Mutations at the interface of a nanobody and a bacterial DUF86 protein

The target is a bacterial DUF86 domain-containing protein, possibly one domain of a longer chain. The binder, a nanobody (VHH), is modelled against a site formed by helices and adjoining loops. All structures and binding effects described here are computed predictions rather than measurements.

Target sequence: MYDLEIVIDLLHKLQEALNKIQVRMQSVKSVSDLTDSAKGVEKLDLLCMPLIVIGELVKKIDKLTDQSLLKNYPAIPWAEIKGMRNIVVHDYFNIDAEEIFNTCKEDIPRLSKTVGIMISDLGRK

Starting binder sequence: EVQLVESGGGLVQPGGSLTLSCAASGFTFSSYDMAWYRQAPGKKRELVAGITRDGGLKYMDSVKGRFTISRDNAKNSVYLQMNSLRAEDTAVYYCATISVTGEYFPRVWGQGTLVTVSS

In silico complex, binder last:
Amino acid sequence: MYDLEIVIDLLHKLQEALNKIQVRMQSVKSVSDLTDSAKGVEKLDLLCMPLIVIGELVKKIDKLTDQSLLKNYPAIPWAEIKGMRNIVVHDYFNIDAEEIFNTCKEDIPRLSKTVGIMISDLGRK
Amino acid sequence: EVQLVESGGGLVQPGGSLTLSCAASGFTFSSYDMAWYRQAPGKKRELVAGITRDGGLKYMDSVKGRFTISRDNAKNSVYLQMNSLRAEDTAVYYCATISVTGEYFPRVWGQGTLVTVSS
């Protein structure tokens, strides 16, 4: 049995990182908003930080739960989420703004919703 | 405070050469990967050349064989030698730090130096 208080704390940290991305994406309508101005490029870099944090937090949660928690939420491709660091760090010189935009726009909101459900499910115990 | 200051930009004719310099301060320079990026009006900021802390090199295809990135860790500086310049090389050139350690930090950018290639 893993320590539920620690895992719930990590899930809250995960939710915080997901919320940062969603807030920052409110002003981003297209890939060009991340590439065509100095302010846009800064925003791209600031999206990359929480994406890495998310991947690392998911790895830590999976390890602390002995791979027993995340499997209960199979709609999320957890292996891809754990690999988010690689999307960002594979080529730090040439960040793929389109891939970052698509991940932040499409994948992050679904993960945020699922993390909220996970926290609620664990809190009933 | 991390600071990057670019210099060496200017007006040059097609076929000419320029050397850009980037002076770095406020961090352990030898521990960071460094890069040059450029941005032309109406275009996205794009990688030009990168150099790792161990001397590994990366170039965009259109500058390969014409541009050379180098670093001098004793002077905390990174350089871009630009030869055989073309009109399409006209852009603001930015120096940036790249951290590849276990902690990702946002890239730190200089203010840029303008290169204009025109007859």

Numbering is sequential along each chain and follows no antibody scheme. In the starting model, side chains from the binder's framework and all three complementarity-determining regions (CDRs) surround target F93. Binder K58 and R107 form salt bridges with target D91 and D45, respectively.

(1) All told, the E103->N variant is predicted to bind more strongly than the starting design, and it becomes the running best. Neither side chain at this CDR3 position holds a steady contact with the target. Nearby, binder Y104 gains packing against target V89, while binder R107 loses its packing against target D45. Removing a negative charge may suit a site with several acidic residues, but the contacts do not establish the cause.

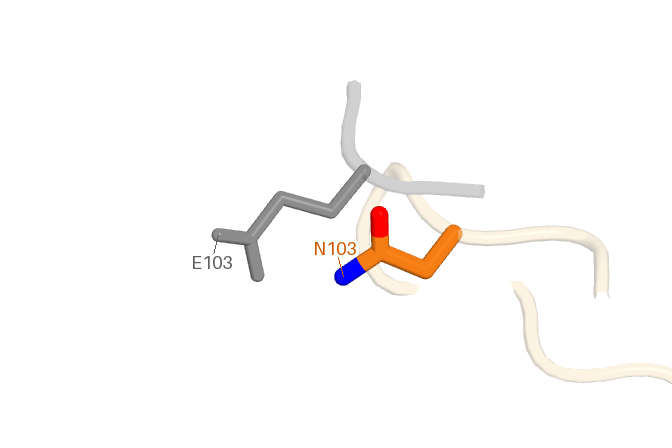
Binder mutation E103->N, with the old side chain gray and the new one orange; target residues, otherwise blue, are too distant to be drawn. Dashes in these pictures mark polar contacts in a single prediction; a bond that most other predictions lack is treated as absent in the text.

(2) Were the binder to take on K58->T, the predicted result would be a large loss of binding. In the running best, this CDR2 lysine lies against target D91 and F93 and forms a salt bridge with D91. The candidate cannot be placed confidently on the target, plausibly because threonine lacks both the reach and the charge for those interactions.

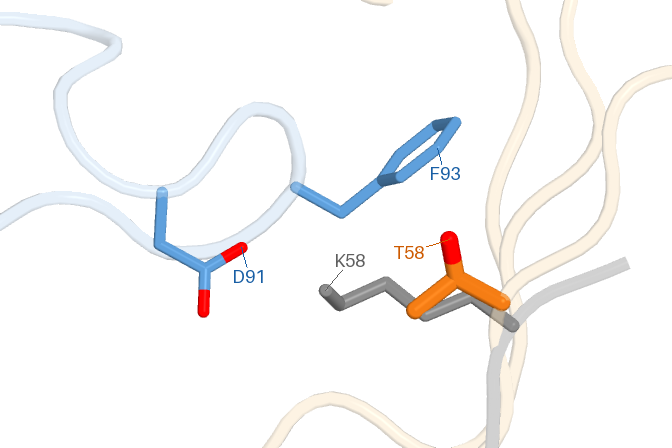
Binder mutation K58->T beside target D91 and F93.

(3) For F105->I, the predicted outcome is a loss of affinity. Binder F105, in CDR3, contacts a largely nonpolar patch comprising target D45, C48, M49, I52, V88 and I95, whereas isoleucine keeps no steady contact. Binder Y104 shifts from target V89 to C48, M49 and I52, and binder P106 and R107 each lose an interaction. The smaller, branched side chain apparently cannot replace the ring.

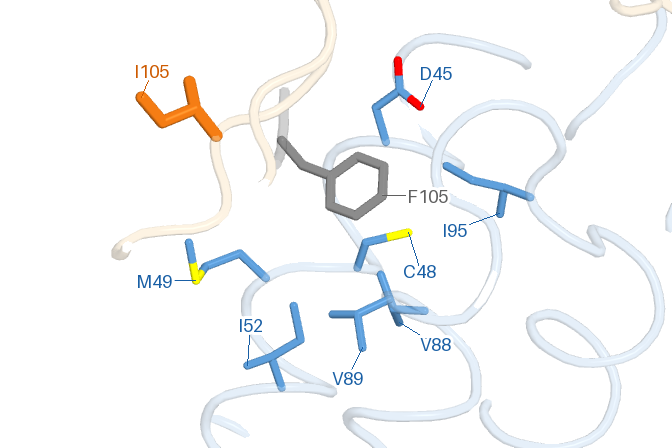
Binder mutation F105->I with target D45, C48, M49, I52, V88, V89 and I95.

(4) The mutation Y104->S sharply lowers predicted affinity. In the running best, this CDR3 tyrosine rests on target V89 and Y92; with serine, no reliable binding arrangement emerges. A small polar side chain probably offers too little surface to cover those residues or support the loop.

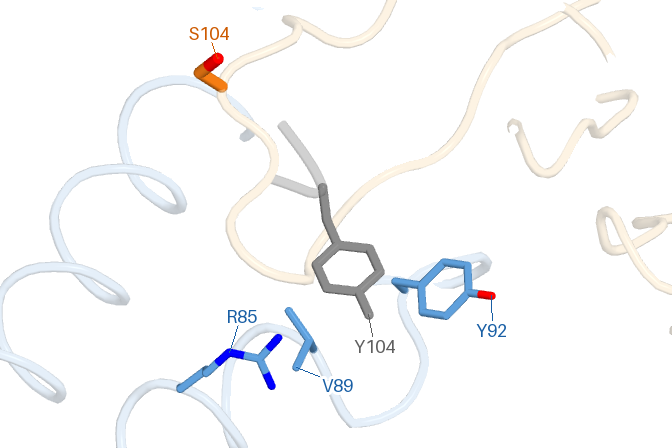
The Y104->S variant laid onto the earlier design's pose, with target R85, V89 and Y92.

(5) Overall, the D33->I/R53->I/G56->D variant is predicted to bind more weakly. In CDR1, I33 retains packing against target Y92 and F93 but cannot make the aspartate's hydrogen bond to Y92. CDR2 positions 53 and 56 have no steady target contact before or after. New hydrogen bonds join binder Q39 to the backbone of target T35 and binder W109 to target D45, yet do not appear to compensate. No single mutation can be blamed.

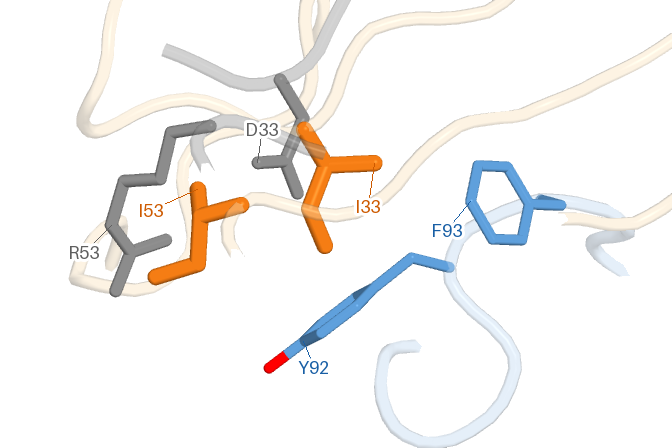
Binder mutations D33->I/R53->I, with target Y92 and F93.

(6) With P106->K, the expected result is an improvement in binding, and this candidate becomes the running best. The CDR3 proline touches target M49, while the lysine has no persistent partner. Around it, binder V100 gains contact with target V89, binder N103 meets target E56, and the backbone of binder G102 hydrogen-bonds to target R85. Binder Y104 leaves target V89 and Y92, and binder F105 leaves target M49. Releasing proline's backbone constraint may let the loop settle more favorably.

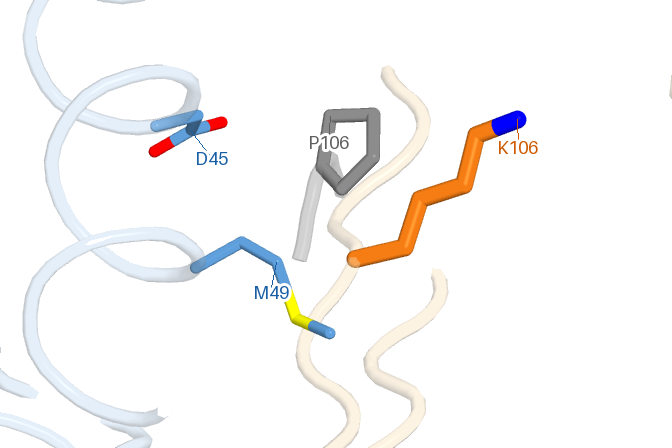
Binder mutation P106->K with target D45 and M49.

(7) The candidate carrying N103->K has a large predicted loss of affinity. The CDR3 asparagine packs against target E56, but lysine makes no steady contact despite its complementary charge. Since asparagine also outperforms glutamate, this position may prefer a compact, neutral side chain.

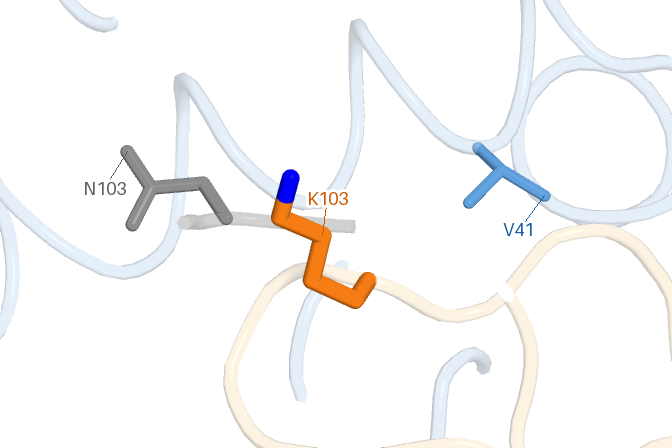
Binder mutation N103->K, with the old binder laid onto the new pose and target V41 drawn.

(8) Together, T52->F/G102->E/F105->Y greatly lower predicted affinity. In the running best, binder T52 in CDR2 touches target F93, the binder G102 backbone bonds to target R85, and binder F105 sits against target D45, C48, V88 and I95. The candidate yields no dependable complex. Crowding at position 52 or burial of a hydroxyl at 105 could contribute, but the effects are not separated.

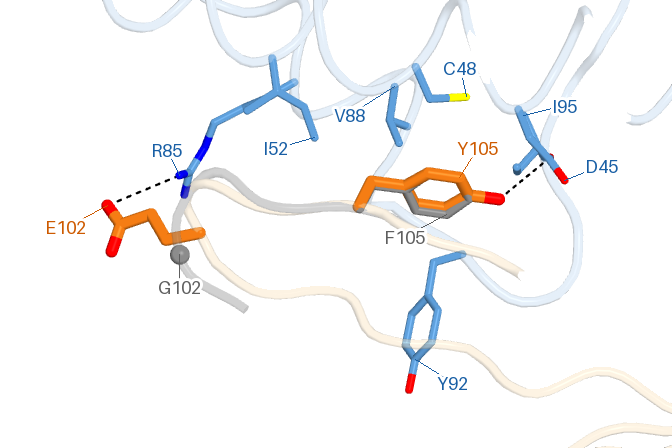
Binder mutations G102->E/F105->Y with target D45, C48, I52, R85, V88, Y92 and I95.

(9) The F105->M variant is predicted to bind far more weakly. It gives up the ring that contacts target D45, C48, V88 and I95, and its placement becomes uncertain. Methionine, like isoleucine, is hydrophobic, so the patch seems to favor phenylalanine's flat, rigid shape as well as its nonpolar character.

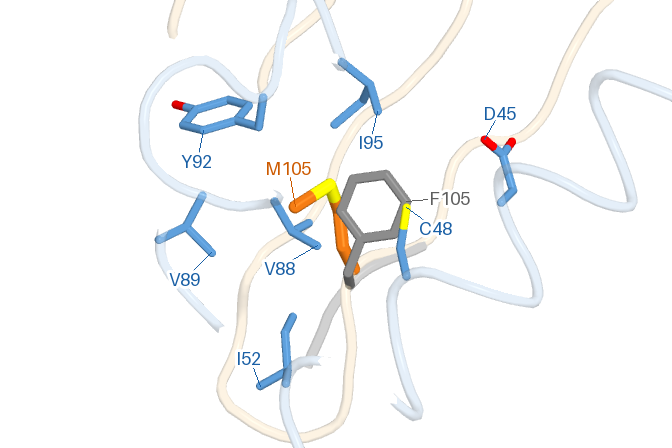
The F105->M variant laid onto the earlier design's pose, with target residues including D45, C48, V88 and I95.

(10) Were the binder to adopt I98->M, the computed result would be a loss of binding. Both side chains at this CDR3 position pack against target Y92 and F93, so the contacts do not explain the difference. The more rigid isoleucine may fit these rings at a lower cost in conformational freedom.

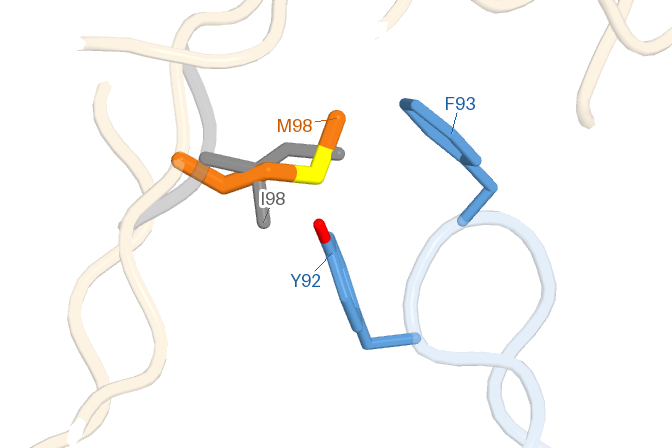
Binder mutation I98->M beside target Y92 and F93.

(11) For R107->N, the predicted outcome is a large loss of affinity. The CDR3 arginine lies against target D45 and forms a salt bridge with it, whereas the candidate has no well-defined bound position. Asparagine is shorter and uncharged, which suggests that the ion pair helps anchor the loop.

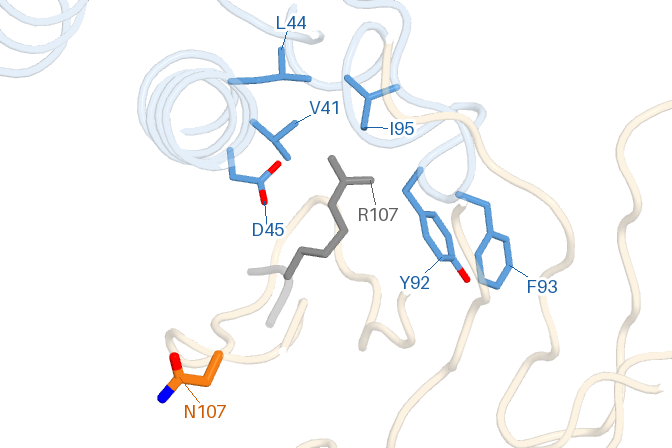
The R107->N variant laid onto the earlier design's pose, with target V41, L44, D45, Y92, F93 and I95.

(12) The combination K58->H/G102->S/F105->V steeply reduces predicted affinity. It alters the binder's salt-bridge partner for target D91, the glycine that bonds to target R85, and the ring on the nonpolar patch. No complex is modelled with confidence. The loss agrees with the single mutations at binder positions 58 and 105, while the serine's effect remains unknown.

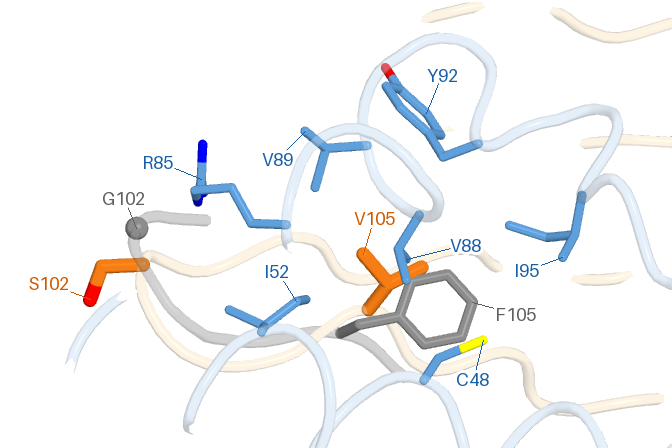
Binder mutations G102->S/F105->V laid onto the earlier design's pose, with target residues including C48, R85, V88 and I95.

(13) All told, the D33->I/M34->N/G102->E variant is predicted to bind more strongly, and it becomes the running best. In CDR3, E102 forms a salt bridge with target R85 in place of glycine's backbone hydrogen bond. In CDR1, I33 keeps the packing against target Y92 and F93 without the hydrogen bond to Y92, and position 34 only grazes F93 before and after. The new charge pair is a plausible contributor, but no mutation is isolated, and both D33->I and G102->E also occur in earlier, unfavorable combinations.

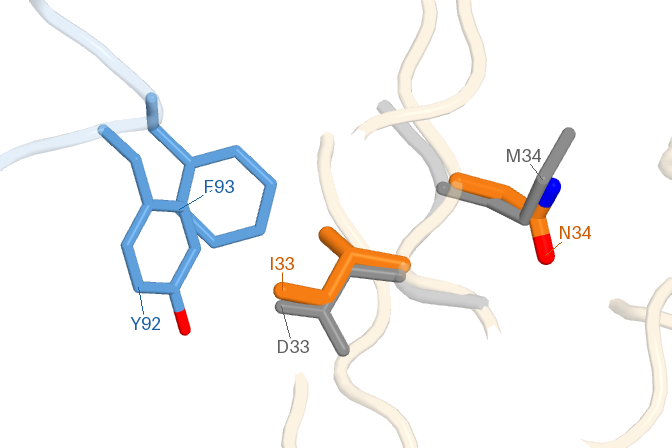
Binder mutations D33->I/M34->N with target Y92 and F93.

(14) Introducing N34->R/G50->A/F105->R is expected to cause a large loss of binding. Binder N34 and the CDR2 residue G50 lie at the edge of contact with target F93, while binder F105 covers target D45, C48, V88 and I95. The candidate has no trustworthy docking geometry. A charge on that mostly nonpolar patch is a likely liability, although the other mutations may also matter.

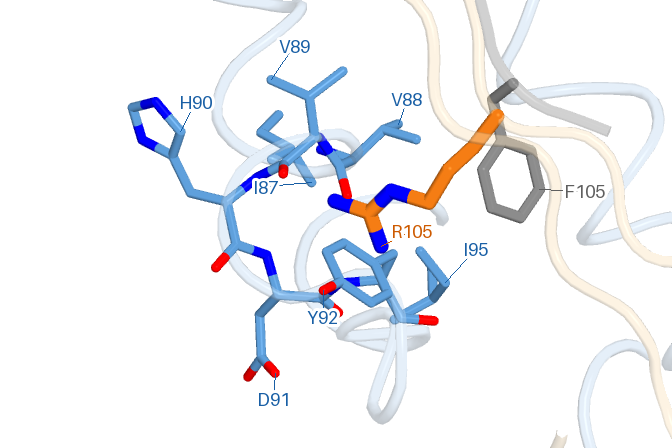
Binder mutation F105->R laid onto the earlier design's pose, with target I87 through Y92 and I95.

(15) For I33->F, the modelled outcome is a large loss of affinity. Phenylalanine still contacts target Y92 and F93, but binder V100 loses target V89 and binder F105 loses target D45. Since the smaller aspartate and isoleucine are both accommodated, a ring in this part of CDR1 may disturb the seating of CDR3.

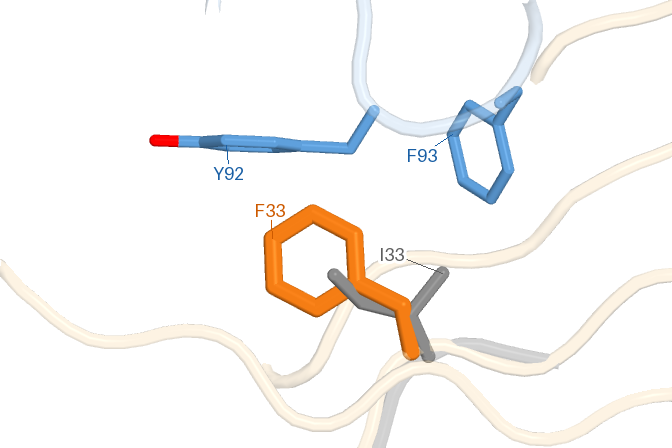
Binder mutation I33->F beside target Y92 and F93.

(16) The mutation V100->F lowers predicted affinity. Either side chain at this CDR3 position packs against target V89 and Y92. With phenylalanine, however, binder I98 parts from target F93 and binder N103 from target E56, suggesting that the added bulk displaces neighboring residues.

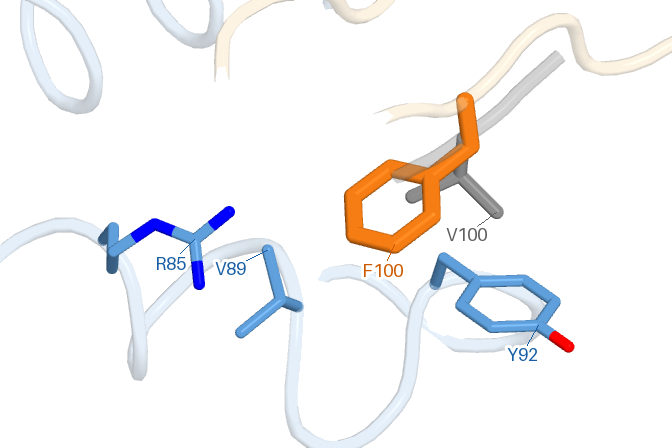
Binder mutation V100->F with target R85, V89 and Y92.

(17) Taken as a whole, the G50->N/N103->S/R107->K variant is predicted to bind far more weakly. In the running best, binder G50 skims target F93, binder N103 touches target E56 and hydrogen-bonds to target R85, and binder R107 pairs with target D45. The candidate's contacts cannot be assigned reliably. Lysine preserves the charge but not the geometry of arginine, serine shortens the reach, and asparagine adds bulk at position 50; any of these could contribute.

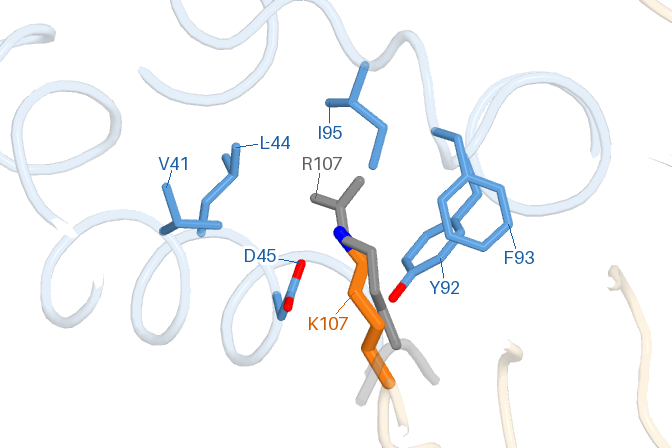
Binder mutation R107->K with target V41, L44, D45, Y92, F93 and I95.

(18) Were the binder to take on G50->R/T52->N/V100->L, the predicted result would be a large loss of binding. Beforehand, binder T52 packs against target F93, binder G50 lies just beside that ring, and binder V100 contacts target V89 and Y92. Afterward, no convincing bound arrangement is found. Crowding around the target's aromatic pair is a reasonable inference, though it cannot be traced to one mutation.

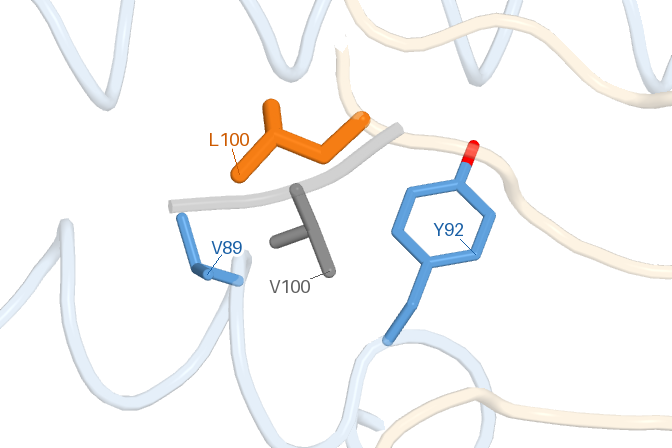
Binder mutation V100->L with target V89 and Y92.

The best design overall is candidate 13, which carries D33->I/M34->N/G102->E/E103->N/P106->K relative to the start. It is predicted to bind far better than the starting design, and its interface is modelled with confidence.

Final binder sequence: EVQLVESGGGLVQPGGSLTLSCAASGFTFSSYINAWYRQAPGKKRELVAGITRDGGLKYMDSVKGRFTISRDNAKNSVYLQMNSLRAEDTAVYYCATISVTENYFKRVWGQGTLVTVSS

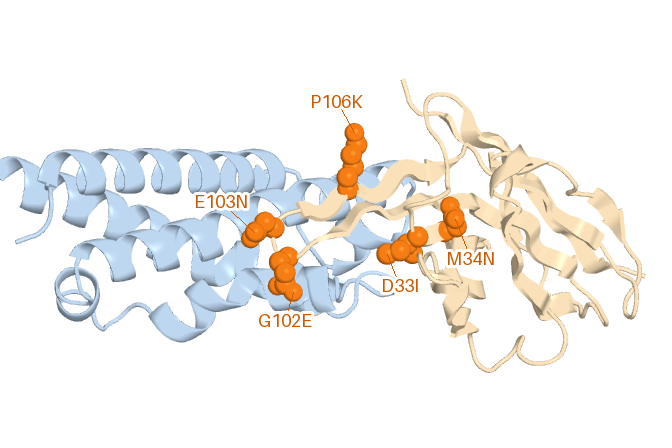
The whole final complex, with the target pale blue, the binder pale orange and the side chains that differ from the start shown as orange spheres.

The predictions favor a binder that encloses target Y92 and F93 with closely fitting side chains. Binder I33 and I98 touch both rings, V100 spans target V89 and Y92, and binder A35, L47, T52 and K58 surround F93. The framework adds hydrogen bonds from Y37 and Q39 to the target backbone and from W109 to target D45.

On the helical surface, the predictions favor phenylalanine at binder position 105 and arginine at 107, opposite target D45. Neutral N103 suits target E56 and R85, and binder E102 pairs with R85, although its separate benefit is untested. Lysine is preferred to proline at binder position 106, perhaps for backbone freedom. Binder Y104 and K58 are also worth retaining, even though in the final model Y104 rests on target M49 and K58 no longer shows its salt bridge with target D91.

The predictions disfavor phenylalanine at binder positions 33 and 100, methionine at 98, glutamate or lysine at 103, short polar residues at 58, 104 and 107, and even the hydrophobic replacements tried for F105.